Biochemist: Which surface of the target does this binder cover? The target is a YhcH/YjgK/YiaL family protein from Paenibacillus, and the binder is a 64-residue minibinder.

Target sequence: MIVDTISTWEQNKSQYSGIVRRALAAITQLSVADMPSKIELDGKRLYVMKQSPTTCTSEERLAEVHAQYADIHLVVEGEEWQGYAQDSDNNHSVEDRLAESDYALYEQVENESYMRLRPGDFSIFWPGEVHRPNCHPEGVVHLVKLVVKIHRDLFEG

Starting binder sequence: MSELEKKRKLFEKLFNQFKDYMRKNFGVPPDELYNAPVEKPEALKKFLKSKGYDREEFEEVIKQ

Co-folded model of the target and the binder:
């Protein structure tokens, strides 16, 4: 996983793969106020979603994992706490749809760390990494974010 | 409480149920559920009708 800031990500440009650079460059050019709910940059392999989720405490939020997609989460308005962990055999899913829908859900996650993201901050979660998005210690607050989905085939492999 | 605020609270409850319904019955991934009211408007309409509501009652709330 990576945490960086949209205003300075180019200073770390050499650390990003070509497809991640393409995604970051694309979202920096978007007018979030004017964009539609979803923009396909390369069909189902690369797309951007605008979301206005309502947060909750981490105890009320499920963590998730994807096998086929990487996520970029960019905070536009408000703030977000995101849980992160490498997956573990000790994590027991409450719902497992990895084969048919590319997700599994967890209540408890081993060795979870939390990050606070402010407007302009973004995180990247690689396929197989566990993440708990849309958390806030004060409970229900408004959040505006972009979520980019990158299919793992675009990383070459 | 205003009529608009009552509709927001009602829709929030129905929207949580709709998200669970779409995830469990159609496998919609968690990170796409927030966009489903806009991206799948007929599914939302059908779900709300099954709960006794017209989607048009919530248009102002949905656009937020």
């Amino acid at each position: 996983m990576i945490v960086d800031t949209i205003s300075t990500w180019e200073q770390n440009k050499s650390q990003y793969s070509g497809i991640v650079r393409r995604a970051l460059a694309a979202i920096t050019q978007l007018s979030v106020a004017d964009m539609p709910s979803k923009i396909e940059l390369d069909g189902k392999r690369l797309y951007v979603m605008k979301q206005s989720p309502t947060t909750c405490t981490s105890e009320e939020r499920l963590a998730e994992v994807h096998a086929q997609y990487a996520d970029i989460h960019l905070v536009v308005e408000g703030e977000e706490w995101q849980g992160y962990a490498q997956d573990s055999d000790n994590n027991h899913s409450v719902e497992d749809r990895l084969a048919e829908s590319d997700y599994a859900l967890y209540e408890q996650v081993e060795n979870e760390s939390y990050m606070r993201l402010r407007p302009g901050d973004f995180s990247i979660f690689w396929p197989g990494e566990v993440h708990r998005p849309n958390c806030h210690p004060e409970g229900v607050v408004h959040l505006v974010k972009l979520v980019v989905k990158i299919h793992r085939d675009l990383f070459e492999g | 409480m205003s009529e608009l605020e009552k509709k927001r609270k009602l829709f929030e409850k129905l929207f949580n149920q709709f998200k669970d319904y779409m995830r469990k019955n159609f496998g919609v991934p968690p990170d796409e559920l927030y966009n489903a009211p806009v991206e799948k408007p007929e599914a939302l309409k059908k779900f709300l009708k099954s709960k006794g509501y017209d989607r048009e009652e919530f248009e102002e709330v949905i656009k937020q």

Structural biologist: It starts out across several strands and their neighbouring loops. The binder's second helix lies against target M49, Q51, P53 and K149, while binder R23, on the first helix, reaches target E95, Y103 and L105. All structures and binding effects here are computed, and would need confirming by experiment.

Biochemist: Would swapping the starting design for the mutant with E12V and P29V improve binding?

Structural biologist: No, it's predicted to be a large setback. Originally, binder E12 in the first helix only grazes target T54, and binder P29 in the following loop brushes target S101 and Y103. The mutant has no reliable bound arrangement, and such faint contacts don't explain why. The starting design remains the running best.

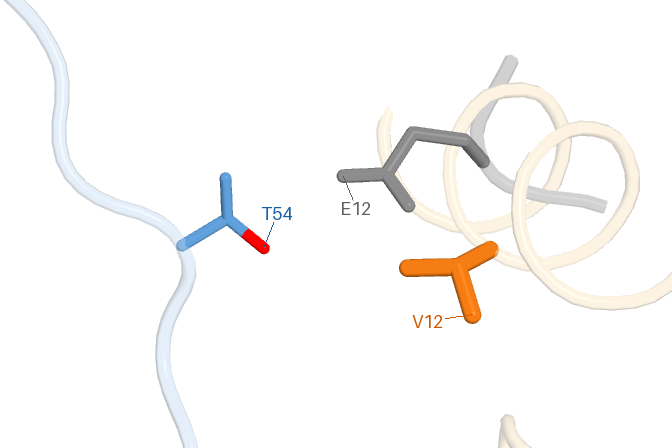
E12V near target T54, with the mutant laid onto the earlier pose, the old side chain gray, the new one orange and target residues blue. Throughout, dashed lines are the polar contacts of just the one model drawn; the text counts only contacts that most of the models share.

Biochemist: What's the verdict on E12V alone?

Structural biologist: Very unfavourable, with much weaker predicted binding. Again the binder can't be placed with confidence, so this substitution is harmful here even with P29 intact. Valine removes a charge and suits helices less well than glutamate, which might matter more than the glancing contact with target T54.

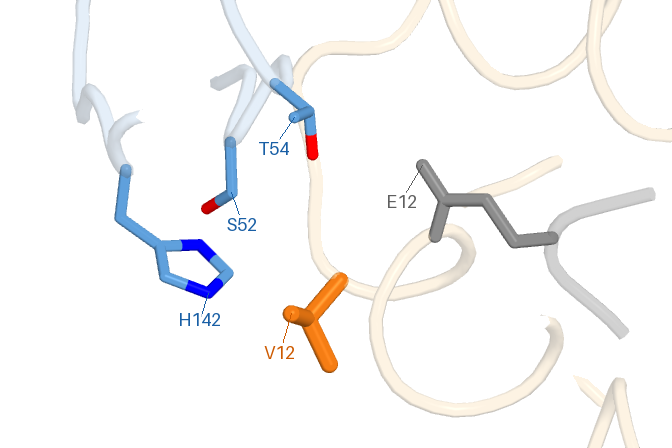
E12V laid onto the earlier pose, with target S52, T54 and H142.

Biochemist: Is the mutant with G27E and Y34W a gain or a loss?

Structural biologist: A loss, going by the prediction. At binder loop position 27, glutamate keeps the backbone hydrogen bond to target S101 and adds packing against target E100. In the second helix, tryptophan still rests on target Q51 and P53, but only packs against target R61, where tyrosine makes a hydrogen bond.

Binder K24 also loses its backbone hydrogen bond to target R97, and binder K19 comes near the similarly positive target R61. Losing the tyrosine hydroxyl may contribute, but the two substitutions can't be judged separately. Neither is kept.

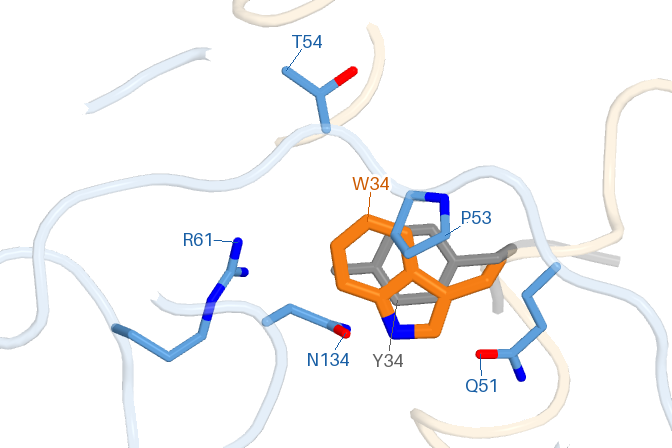
Y34W among target Q51, P53, T54, R61 and N134.

Biochemist: What happens to binding when the binder carries E12V and F15M?

Structural biologist: Predicted binding improves greatly, and this becomes the running best. Where binder E12 only skims target T54, V12 packs against target C56 and E60, as a compact nonpolar side chain can. More of the first helix engages too: binder R8 meets target V140, binder F11 meets target T54, and binder N16 hydrogen-bonds to the backbone of target E60. In exchange, hydrogen bonds to target R97, S101 and Y47 disappear.

Binder position 15, also in the first helix, has no steady target contact before or after. Yet E12V alone does badly, so F15M makes the difference when valine is present. Perhaps flexible methionine lets the helix settle differently than a rigid ring does. Whether it would help alone is unknown.

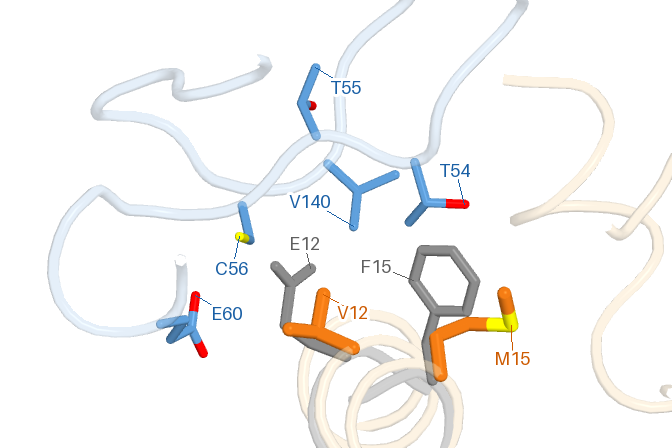
E12V and F15M, with the old binder laid onto the new pose beside target T54, T55, C56, E60 and V140.

Biochemist: Should adding G27E alone make it bind worse than the running best?

Structural biologist: Yes, it's expected to bind worse. Binder G27 now hardly reaches target S101, whereas glutamate makes a backbone hydrogen bond there and a salt bridge with target R97. But binder R23 stops packing against target E95, and binder Q64, at the chain's end, loses its contacts with target V140 and H142. The local gain seems to cost more elsewhere, so glycine stays.

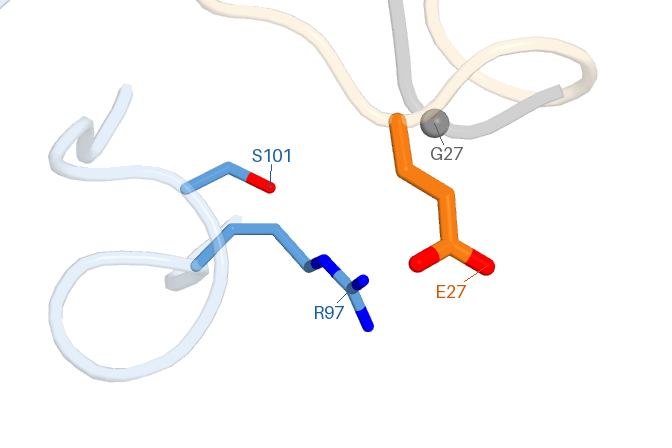
G27E with target R97 and S101.

Biochemist: Would replacing the running best with the P29S and E39S mutant be an improvement?

Structural biologist: No, a major predicted setback, with no dependable pose. In the running best, binder P29 lies against target Y103, and binder E39 in the second helix against target S37. Serine would loosen a loop that proline restrains, and it has less reach than glutamate. Either could be responsible.

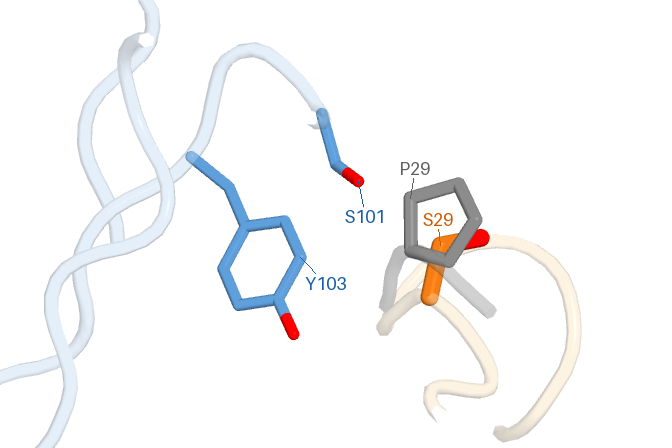
P29S beside target S101 and Y103.

Biochemist: What's the verdict on F11Y with R23V?

Structural biologist: Strongly unfavourable, with far weaker computed binding. Both sit in the first helix. Binder F11 rests on target T54, while binder R23 lies along target E95, Y103 and L105 and forms a salt bridge with that glutamate. Valine has neither arginine's length nor its charge, and tyrosine adds a hydroxyl that may need a partner. With no trustworthy complex, I can't divide the blame.

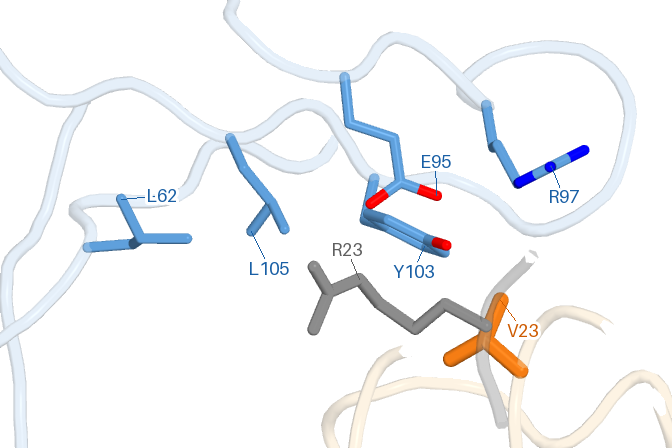
R23V with target L62, E95, R97, Y103 and L105.

Biochemist: Do you read N16R as a gain or a loss?

Structural biologist: Seemingly a large loss in modelled binding. Binder N16 offers a short, neutral amide that hydrogen-bonds to the backbone of target E60. Arginine can donate hydrogen bonds too, but is probably too long for that spacing. That's an inference, since the mutant's position on the target is uncertain.

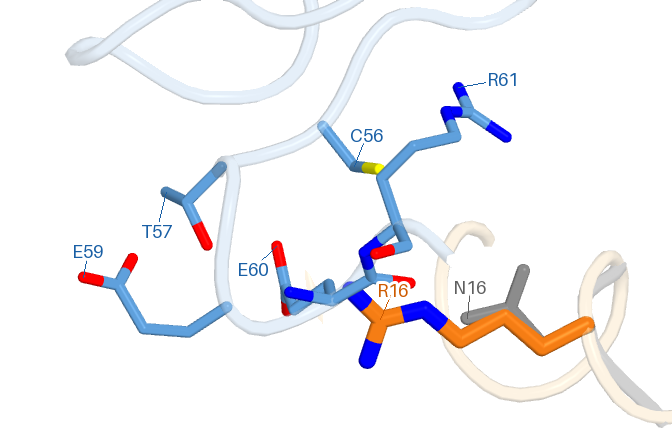
N16R laid onto the earlier pose, near target C56, T57, E59, E60 and R61.

Biochemist: What happens when the binder carries R23I and N35Q?

Structural biologist: Binding is predicted to deteriorate sharply, and no convincing complex emerges. Isoleucine offers nonpolar surface but can't replace binder R23's salt bridge with target E95. Binder N35, in the second helix, packs against target Q51 and hydrogen-bonds to the backbone of target K50 and S52. Glutamine's extra carbon could push the amide out of register, so both substitutions are suspect.

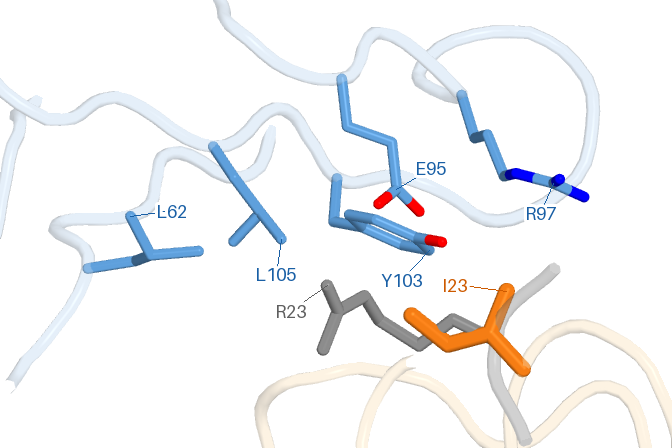
R23I laid onto the earlier pose, with target L62, E95, R97, Y103 and L105.

Biochemist: In deciding what to keep, should we expect the D31E mutant to bind worse than the running best?

Structural biologist: Yes, far worse in the prediction. Binder D31, early in the second helix, makes a salt bridge with target K149 and a backbone hydrogen bond to target Q51, while sitting near the target's acidic E64 and D71. The mutant gives no reliable contacts to inspect, but a longer side chain might carry the same charge away from the lysine or toward those acids.

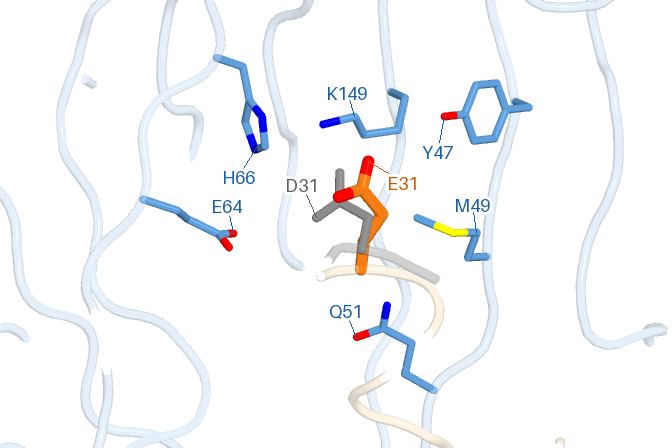
D31E among target Y47, M49, Q51, E64, H66 and K149.

Biochemist: Would trading the running best for the K9N mutant improve binding?

Structural biologist: No, it's computed to be a severe setback. Binder K9, in the first helix, forms a salt bridge with target E60. Asparagine is shorter and uncharged, and losing that pairing plausibly explains why the mutant finds no clear placement.

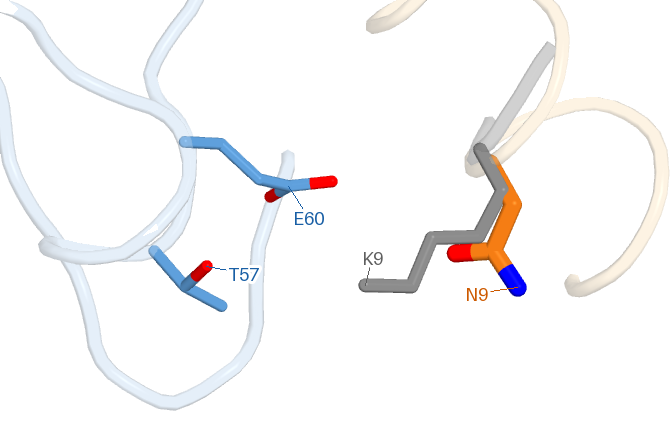
K9N beside target T57 and E60.

Biochemist: And the verdict on R8K?

Structural biologist: Favourable: predicted binding improves, and R8K joins E12V and F15M in the running best. Binder R8 packs against target V140. Lysine keeps that packing and the positive charge, and adds a hydrogen bond to the same valine's backbone. Its compact amino group probably fits against this target loop better than arginine's broad tip.

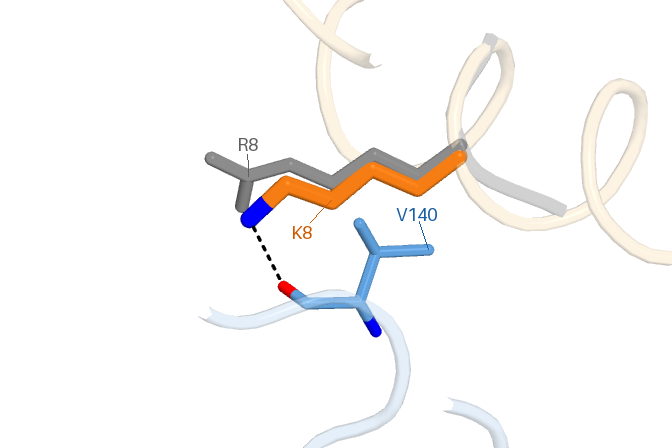
R8K with target V140.

Biochemist: Is F11S a gain or a loss?

Structural biologist: Apparently a heavy loss, as modelled, with no well-defined bound pose. Binder F11 lays its ring against target T54, and small, polar serine can hardly cover the same surface. The ring may also support the binder's own fold.

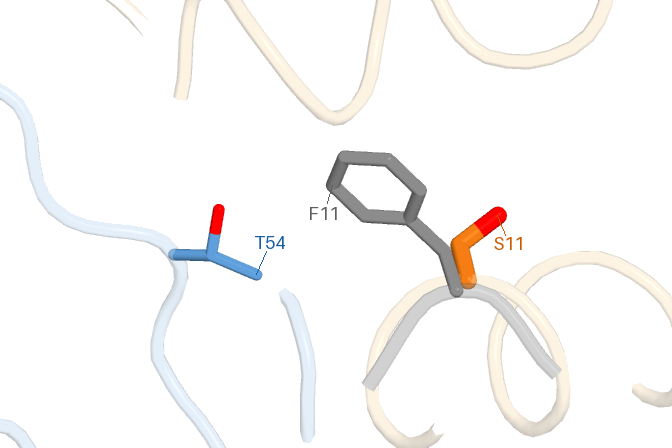
F11S laid onto the earlier pose, next to target T54.

Biochemist: What becomes of binding with K24E and Y34W?

Structural biologist: It's expected to deteriorate greatly. Binder K24, in the first helix, only brushes target E95 and R97, and glutamate gains a backbone hydrogen bond to that arginine. Binder Y34 by now packs against target R61 and P133 and hydrogen-bonds to target E64, whereas tryptophan lies on target Q51, P53 and T54.

The whole binder shifts, gaining contacts with target S101, Y47 and M49 but pulling its K8 off target V140 and its F11 off target T54. Both mutants containing Y34W lose a tyrosine hydrogen bond, which is suggestive, though neither isolates that substitution.

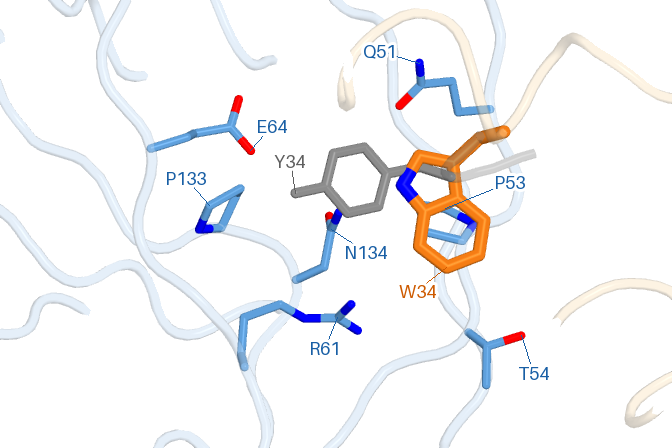
Y34W with target Q51, P53, T54, R61, E64, P133 and N134.

Biochemist: Should the mutant with K8F and M15H bind worse than the running best?

Structural biologist: Yes, predicted binding is much worse, and the placement is unreliable. Phenylalanine's side chain can't make binder K8's hydrogen bond to the backbone of target V140. Binder M15 scarcely meets target T54, but a polar ring there could disturb how the helix sits. Their separate effects are unresolved.

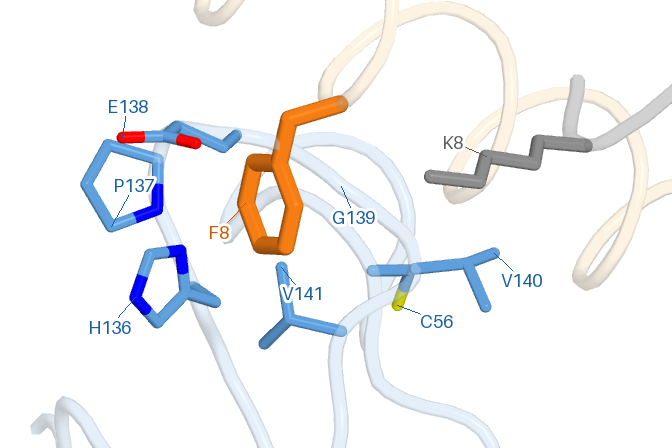
K8F laid onto the earlier pose, with target C56 and H136 through V141.

Biochemist: Would swapping the running best for the D20E and R23V mutant improve things?

Structural biologist: No, that's a large predicted setback, with no credible pose. Binder D20, in the first helix, is already near the negative charge of target E95, and glutamate preserves that mismatch. Valine meanwhile removes binder R23's compensating charge and probably much of its packing against target Y103 and L105. Every mutant replacing R23 fares badly, though each carries a second substitution.

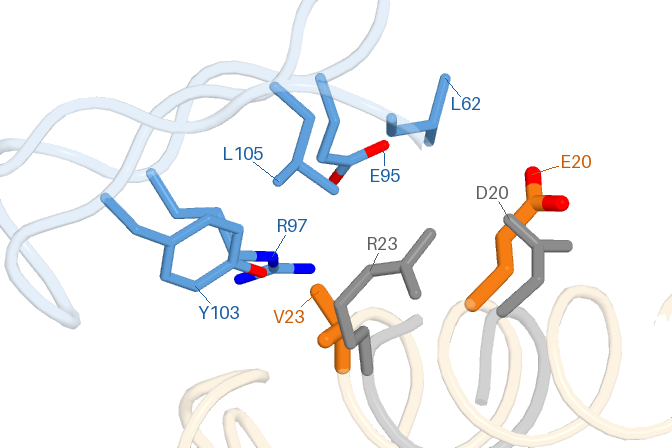
R23V and D20E with target L62, E95, R97, Y103 and L105.

Biochemist: Which design comes out best overall?

Structural biologist: The one carrying R8K, E12V and F15M. It's predicted to bind far better than the start, and its interface is modelled with confidence.

Final binder sequence: MSELEKKKKLFVKLMNQFKDYMRKNFGVPPDELYNAPVEKPEALKKFLKSKGYDREEFEEVIKQ

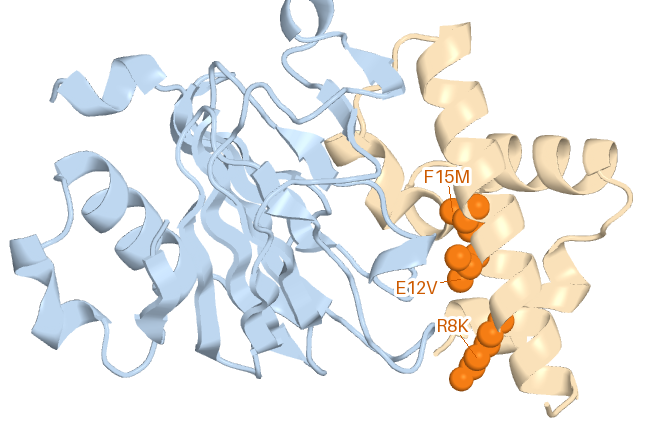
The whole final complex, with the target pale blue, the binder pale orange and the R8K, E12V and F15M side chains as orange spheres.

Biochemist: So what does this target want from a binder?

Structural biologist: The predictions favour a first helix seated along target T54, C56, E60 and V140. On the binder, that means lysine at 8 for a backbone hydrogen bond, a positive charge at 9, a phenyl ring at 11 and a short amide at 16. Valine at 12 supplies nonpolar packing, but is favoured only alongside methionine at 15. Further along, the long, positive binder R23 appears to suit target E95, Y103 and L105.

Around the second helix, the favoured design keeps binder P29 and P30 against target Y103, and the short acid D31 paired with target K149. Binder Y34 and N35 provide hydrogen bonds to target E64 and the target backbone, respectively. Among these, only D31 is changed alone, so the case for the others is less direct.

The predictions argue against lengthening binder residues 16 or 31, shrinking 11 to serine, or putting asparagine at 9, and more tentatively against branched nonpolar residues at 23 or tryptophan at 34. They also favour glycine over glutamate at 27, where a new salt bridge comes with lost contacts elsewhere.